Engineer: The target is the EVE domain-containing protein from Microbacterium dextranolyticum: MRRTICQVTHPTSSTEWSVHSNAKTYDSESAFRDHDDILWTETHVKIRLGDTVYLYGAAPRSAITHECVVLERGLPFERAAEYRRYWRGEDPVTERRGRTWMRFSLVHTFTPGERARLSIAHLKVAGLKAAPQGRIHLPPGVAALVRDVRGE

The starting minibinder is: SFLLRLMRFRRRLERIIERAEEVMENNPGSEREREAYESVFERLYRRLTIVTPRLKKAERLRRRHP

Predicted complex (target, then binder):
Amino acid sequence: MRRTICQVTHPTSSTEWSVHSNAKTYDSESAFRDHDDILWTETHVKIRLGDTVYLYGAAPRSAITHECVVLERGLPFERAAEYRRYWRGEDPVTERRGRTWMRFSLVHTFTPGERARLSIAHLKVAGLKAAPQGRIHLPPGVAALVRDVRGE
Amino acid sequence: SFLLRLMRFRRRLERIIERAEEVMENNPGSEREREAYESVFERLYRRLTIVTPRLKKAERLRRRHP
């Protein structure tokens, strides 16, 4: 039953993503002030447990705002009620009935100074072709920029 | 303040690790899922190693210059 211990080669075996967050539909800033995580619908099957997710805040923020890790997937719908007050306009309980959810656990909230270095202009210089409009793989140049901004 | 931000960051990393351990204990999933959590633990512990000396330095400075 016990499998051979695999040599852990590198934490980078996980994938890094950018995920679009529009303040007009979801108040991620307040949600992450009040909670250590948020729920996000599973609309793309490629994001996996343990992956890193960077929230990209749409205009007027126009920058990477939060770093998260995916700690749970396939979560049932009923937990979305805990976060309902952060949704603006659309009610996820009624609009997304039947969907499963991912838990994005907050690793880091980027400070205003860090966000100035992670603005869309800087992201484009680092290799991003356009503002993220959904869920995209983070280009290697952008990943390197984020690590530099964190001081890691 | 800088010290308070570092303390909050360390605590957040610790809570993520505890949450991941709890999920793994309650749902012993596939080998791939366990490897994903082990990767998360390794990445987060590495960041804790960076933060801990900074916290000790900040605490020393606070005591010397209240």
């Amino acid at each position: 039953m016990r499998r051979t211990i695999c040599q852990v080669t590198h934490p980078t075996s996980s994938t890094e993503w950018s995920v679009h967050s529009n303040a007009k539909t979801y108040d991620s800033e307040s949600a992450f002030r009040d909670h250590d995580d948020i729920l996000w619908t599973e609309t793309h099957v490629k994001i996996r447990l343990g992956d890193t997710v960077y929230l990209y805040g749409a205009a007027p923020r126009s920058a990477i705002t939060h770093e998260c890790v995916v700690l749970e997937r396939g979560l049932p719908f009923e937990r979305a009620a805990e976060y309902r007050r952060y949704w603006r306009g659309e009610d996820p309980v009624t609009e997304r009935r039947g969907r499963t959810w991912m838990r994005f656990s907050l690793v880091h909230t980027f400070t205003p100074g860090e966000r100035a270095r992670l603005s869309i202009a800087h992201l484009k210089v680092a290799g991003l072709k356009a503002a993220p409009q959904g869920r995209i793989h983070l280009p290697p140049g952008v990943a390197a920029l984020v690590r530099d901004v964190r001081g890691e | 303040s800088f010290l308070l931000r570092l303390m909050r960051f360390r605590r957040r990393l610790e809570r993520i690790i505890e949450r991941a351990e709890e999920v793994m204990e309650n749902n012993p999933g596939s080998e791939r899922e366990r490897e994903a959590y082990e990767s998360v633990f390794e990445r987060l512990y590495r960041r804790l190693t960076i933060v801990t000396p900074r916290l000790k330095k900040a605490e020393r400075l606070r005591r010397r210059h209240p």

Analyst: All structures and binding changes here are computed predictions, not measurements.

Engineer: Is this binder improved by A36Y with E42I?

Analyst: It appears not; predicted binding is far worse. Both sit in helix 2, where A36 grazes target L49 and G50, and E42 grazes target V8. The variant cannot be placed reliably. Tyrosine may be too bulky, but the substitutions' effects cannot be separated.

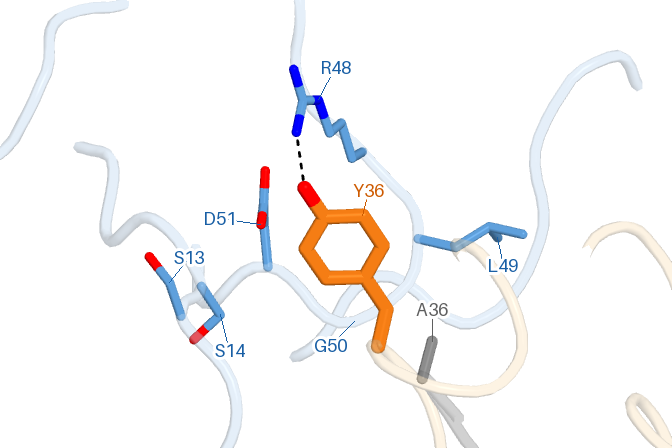
A36Y near target R48, L49 and G50, with the old side chain gray, the new one orange and target residues blue. Throughout, dashed lines are the polar contacts of just the one model drawn; some don't hold up in repeat predictions, and the text doesn't count them.

Engineer: What does E33D do to the strength of the complex?

Analyst: It is predicted to strengthen it. Both acids rest against target L49 from helix 2, so that contact does not explain the gain. The binder shifts, perhaps settling better with the shorter side chain. E33D enters the parent sequence, our best so far.

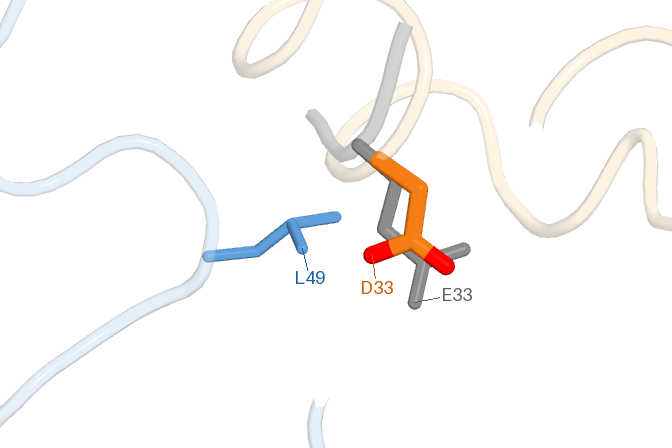
E33D beside target L49.

Engineer: Which way does binding move with R12S?

Analyst: Downward, in the prediction. In helix 1, R12 forms a salt bridge with target D36 and lies against L106 and V107. Serine loses the bridge and only skims that hydrophobic pair. Binder R5 gains a bridge to target E114, but binder R47 loses its packing against target R150.

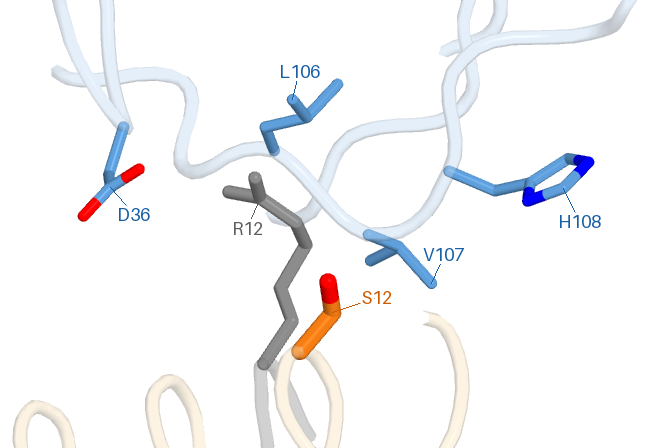
R12S with target D36, L106, V107 and H108.

Engineer: Would S39P be expected to raise or lower binding?

Analyst: Lower it, the prediction suggests. Neither residue holds a steady target contact, but proline may distort helix 2. The binder shifts: its V40 and R43 gain contacts, while its D33 and A36 leave target L49 and its R15 loses a salt bridge to target D36.

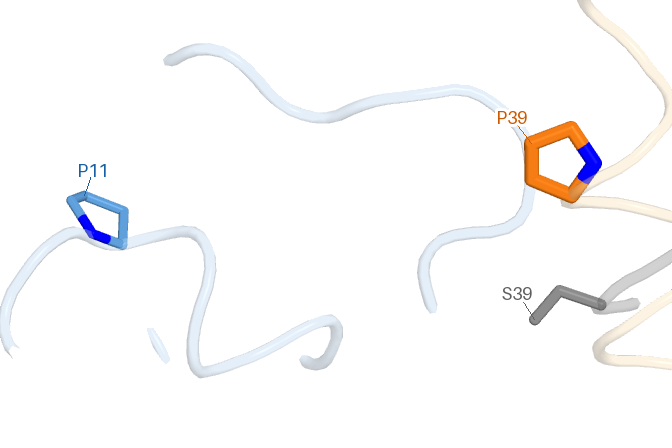
S39P with target P11.

Engineer: Does R43S represent an improvement?

Analyst: No, a large predicted regression. R43 reaches from helix 2 to hydrogen-bond with the backbone of target G50, whereas serine merely brushes target S14. The binder moves and its R47 stops packing against target R150, suggesting that R43 anchors this helix.

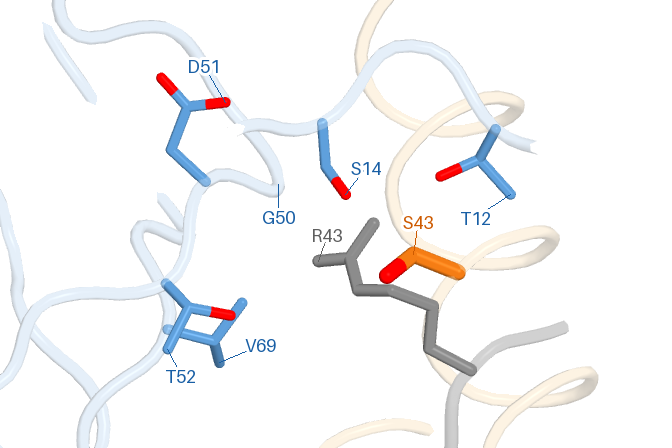
R43S with target S14, G50, T52 and V69.

Engineer: Is the binder improved by R47D?

Analyst: It appears not; modelled binding worsens sharply. R47, in helix 2, forms salt bridges with target E67 and E152 and lies against R150 despite their like charge. Aspartate would bring negative charge toward those acids, which may explain why no dependable binding arrangement emerges.

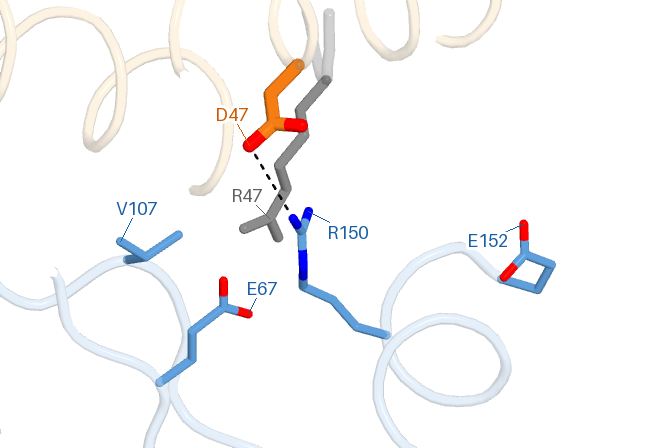
R47D with target E67, R150 and E152.

Engineer: What do F9L and R12K together do to the complex?

Analyst: They are predicted to weaken it greatly. In helix 1, F9 grazes target V107 and H108, while leucine meets target E152. Lysine keeps the bridge to target D36 but loses arginine's packing against L106 and V107. The binder shifts, separating its D33 from target L49 and its V40 from target V69. Neither substitution can be blamed alone.

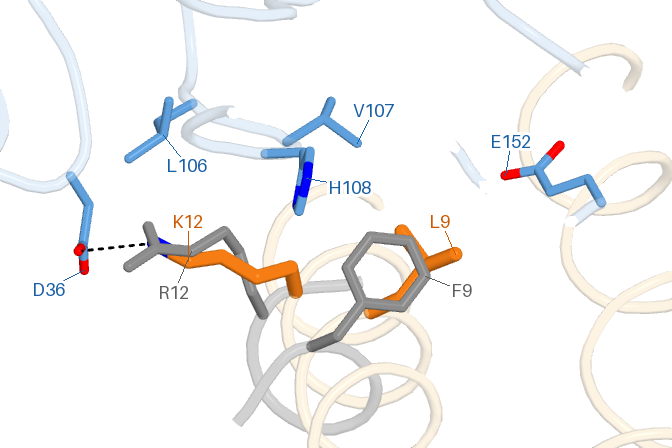
F9L and R12K with target D36, L106, V107, H108 and E152.

Engineer: In which direction does I50S move binding?

Analyst: Neither, by the prediction. Isoleucine in helix 2 leans against target E152, and serine makes no lasting contact, so this packing seems dispensable. The parent sequence stays.

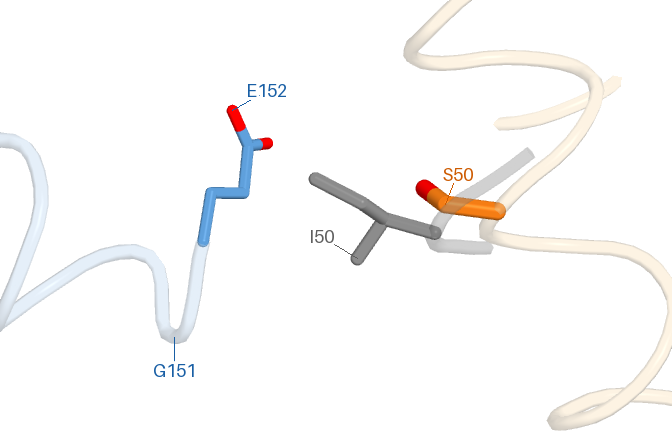
I50S near target G151 and E152.

Engineer: Would A36F with R47K be expected to raise or lower binding?

Analyst: They are predicted to lower it greatly. Binder A36 nestles against target L49, and binder R47 bridges target E67 and E152. The variant finds no reliable placement. Phenylalanine may crowd L49, or lysine may keep the charge without matching arginine's hydrogen-bonding geometry; this design cannot distinguish the two.

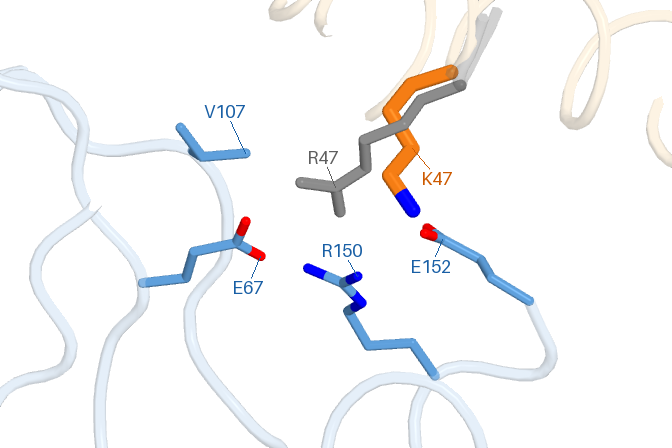
R47K, laid onto the parent's pose, with target E67, R150 and E152.

Engineer: Does F9H represent an improvement?

Analyst: Yes, a predicted improvement. Phenylalanine only skims target V107 and H108, whereas histidine hydrogen-bonds to target E152, plausibly tethering helix 1. Binder R43 gains hydrogen bonds to target S14 and T52, binder I16 trades target V107 for S105, and binder R19 leaves target L71. F9H joins E33D in the parent sequence.

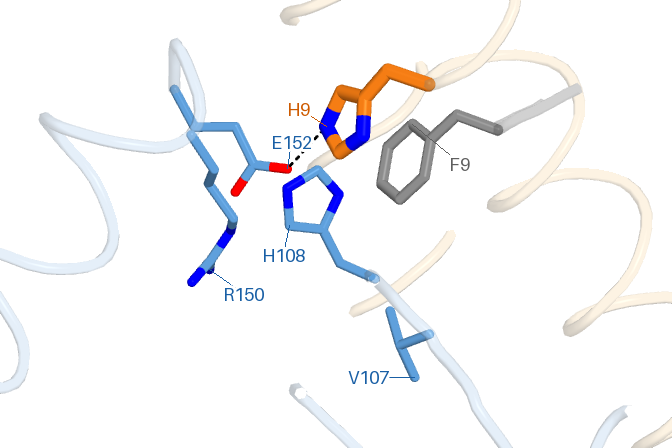
F9H with target V107, H108 and E152.

Engineer: Is the binder improved by A36L?

Analyst: It appears not; computed binding falls steeply. Leucine touches target L49 as alanine does, but binder R43 loses its hydrogen bond to target T52. Together with the tyrosine and phenylalanine designs, this single substitution suggests there is room only for a small side chain.

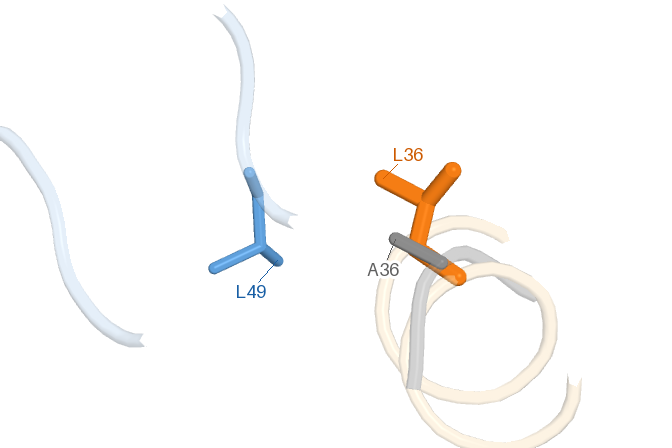
A36L beside target L49.

Engineer: What does R12S do to the complex in the current parent sequence?

Analyst: Nothing notable is predicted, so it is not kept. Serine again gives up the bridge to target D36 and most of the hydrophobic contact, and binder R43 loses its bond to target T52. Binder R5 reaches target E114 and, this time, the backbone of V149. That bond or H9 may compensate, so R12's value seems to depend on context.

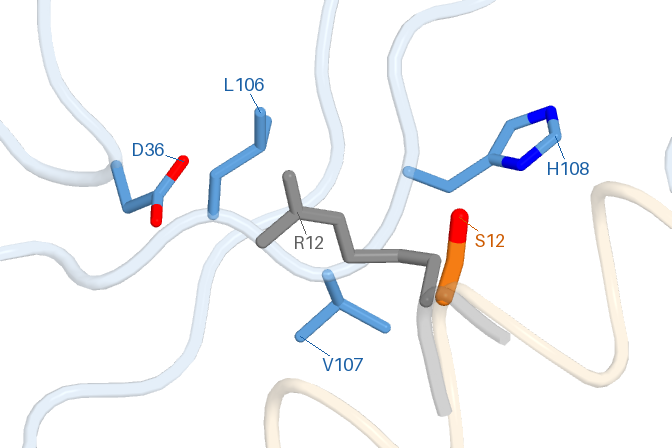
R12S with target D36, L106 and V107.

Engineer: Which way does binding go with V51D?

Analyst: Steeply downward, as modelled. Valine in helix 2 grazes target E152, while aspartate has no steady contact. Binder H9 loses its hydrogen bond to E152, and binder I16 slides from target V69 and S105 to V107. The added negative charge may repel E152 and disturb the histidine's bond.

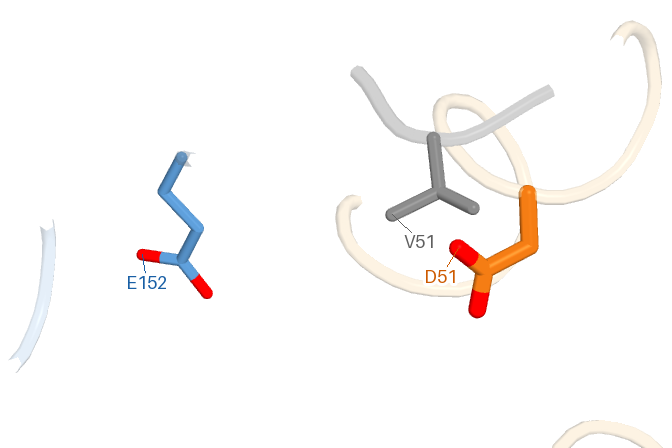
V51D near target E152.

Engineer: Would I16V with R54K be expected to raise or lower binding?

Analyst: Raise it, according to the prediction. In helix 1, isoleucine contacts target V69 and S105, while the smaller valine meets V107. In helix 2, lysine keeps arginine's hydrogen bond to the backbone of target G151 but drops its packing against E152. Binder R19 regains target L71. The helices may seat better, though neither substitution can be credited alone. Both enter the parent sequence.

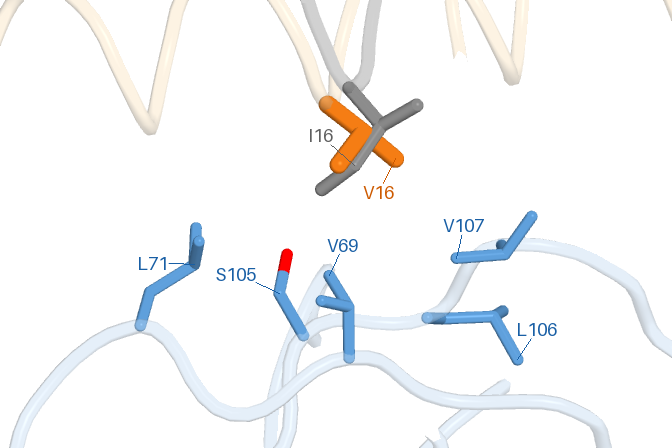
I16V with target V69, L71, S105 and V107.

Engineer: Does R19E with R60A represent an improvement?

Analyst: No; predicted binding is about the same. In helix 1, R19 bridges target D36 and D37 but sits near the positive R103. Glutamate reverses this, bridging R103 and hydrogen-bonding to target S105 while sitting near the negative D37. Both touch target L71. Binder position 60 has no steady contact either way, and the parent sequence stays.

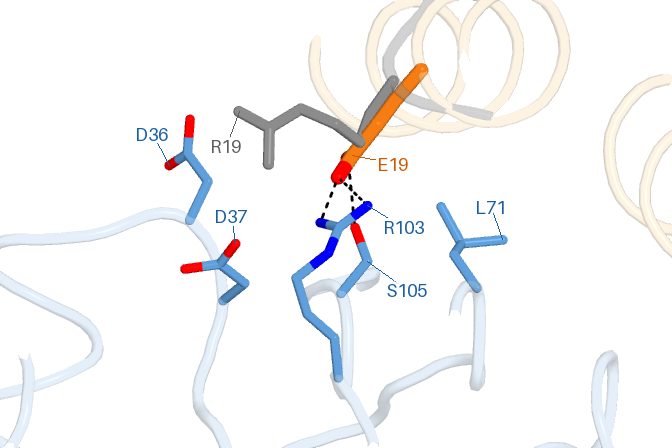
R19E with target D36, D37, L71, R103 and S105.

Engineer: Is the binder improved by R19E alone?

Analyst: It appears not; predicted binding is essentially unchanged. Glutamate again pairs with target R103 and S105 and keeps L71. This patch carries both charges, so either side chain probably gains a partner at the price of a repulsion. R19 stays.

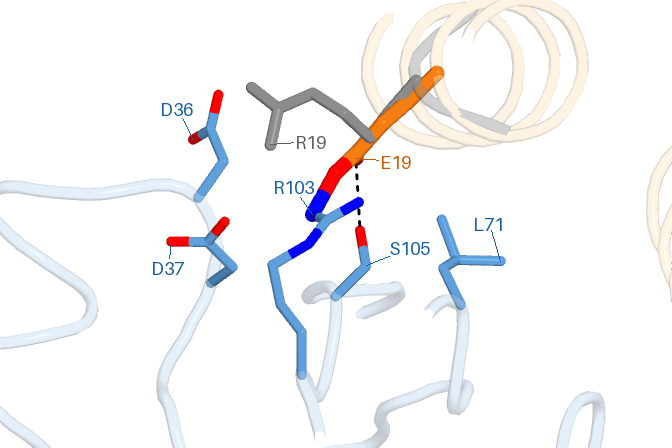
R19E alone with target D36, D37, L71, R103 and S105.

Engineer: Which design is best overall?

Analyst: The one carrying F9H, I16V, E33D and R54K, predicted to bind far better than the start, with a confidently modelled interface: SFLLRLMRHRRRLERVIERAEEVMENNPGSERDREAYESVFERLYRRLTIVTPKLKKAERLRRRHP

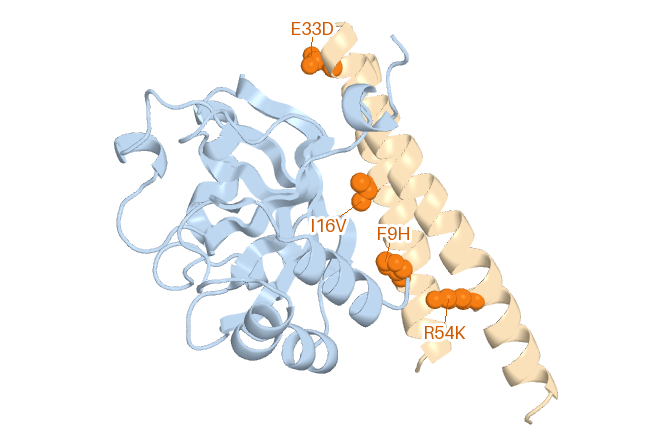
The final complex, with the target pale blue, the binder pale orange and side chains that differ from the start as orange spheres.

Engineer: What does this target want from a binder?

Analyst: The predictions favor two helices with hydrophobic contacts flanked by polar anchors. Binder V16, A20 and V40 cover target V107, L71 and V69, while binder D33, A36 and Y37 gather around target L49. Aspartate does better than glutamate at 33, and 36 should stay small.

Helix 2 favors arginine at 43, bonding to target G50 and T52, and at 47, bridging target E67 and E152. Lysine at 54 reaches target G151, though its benefit is seen only alongside V16. In helix 1, histidine at 9 suits target E152, and R12 and R15 pair with target D36, although R12 matters less in the H9 background. Binder position 19 accepts either charge, and 50 tolerates serine.

The predictions argue against bulk at binder position 36, proline at 39, shortening R43 to serine, and acids at 47 or 51, near target E152.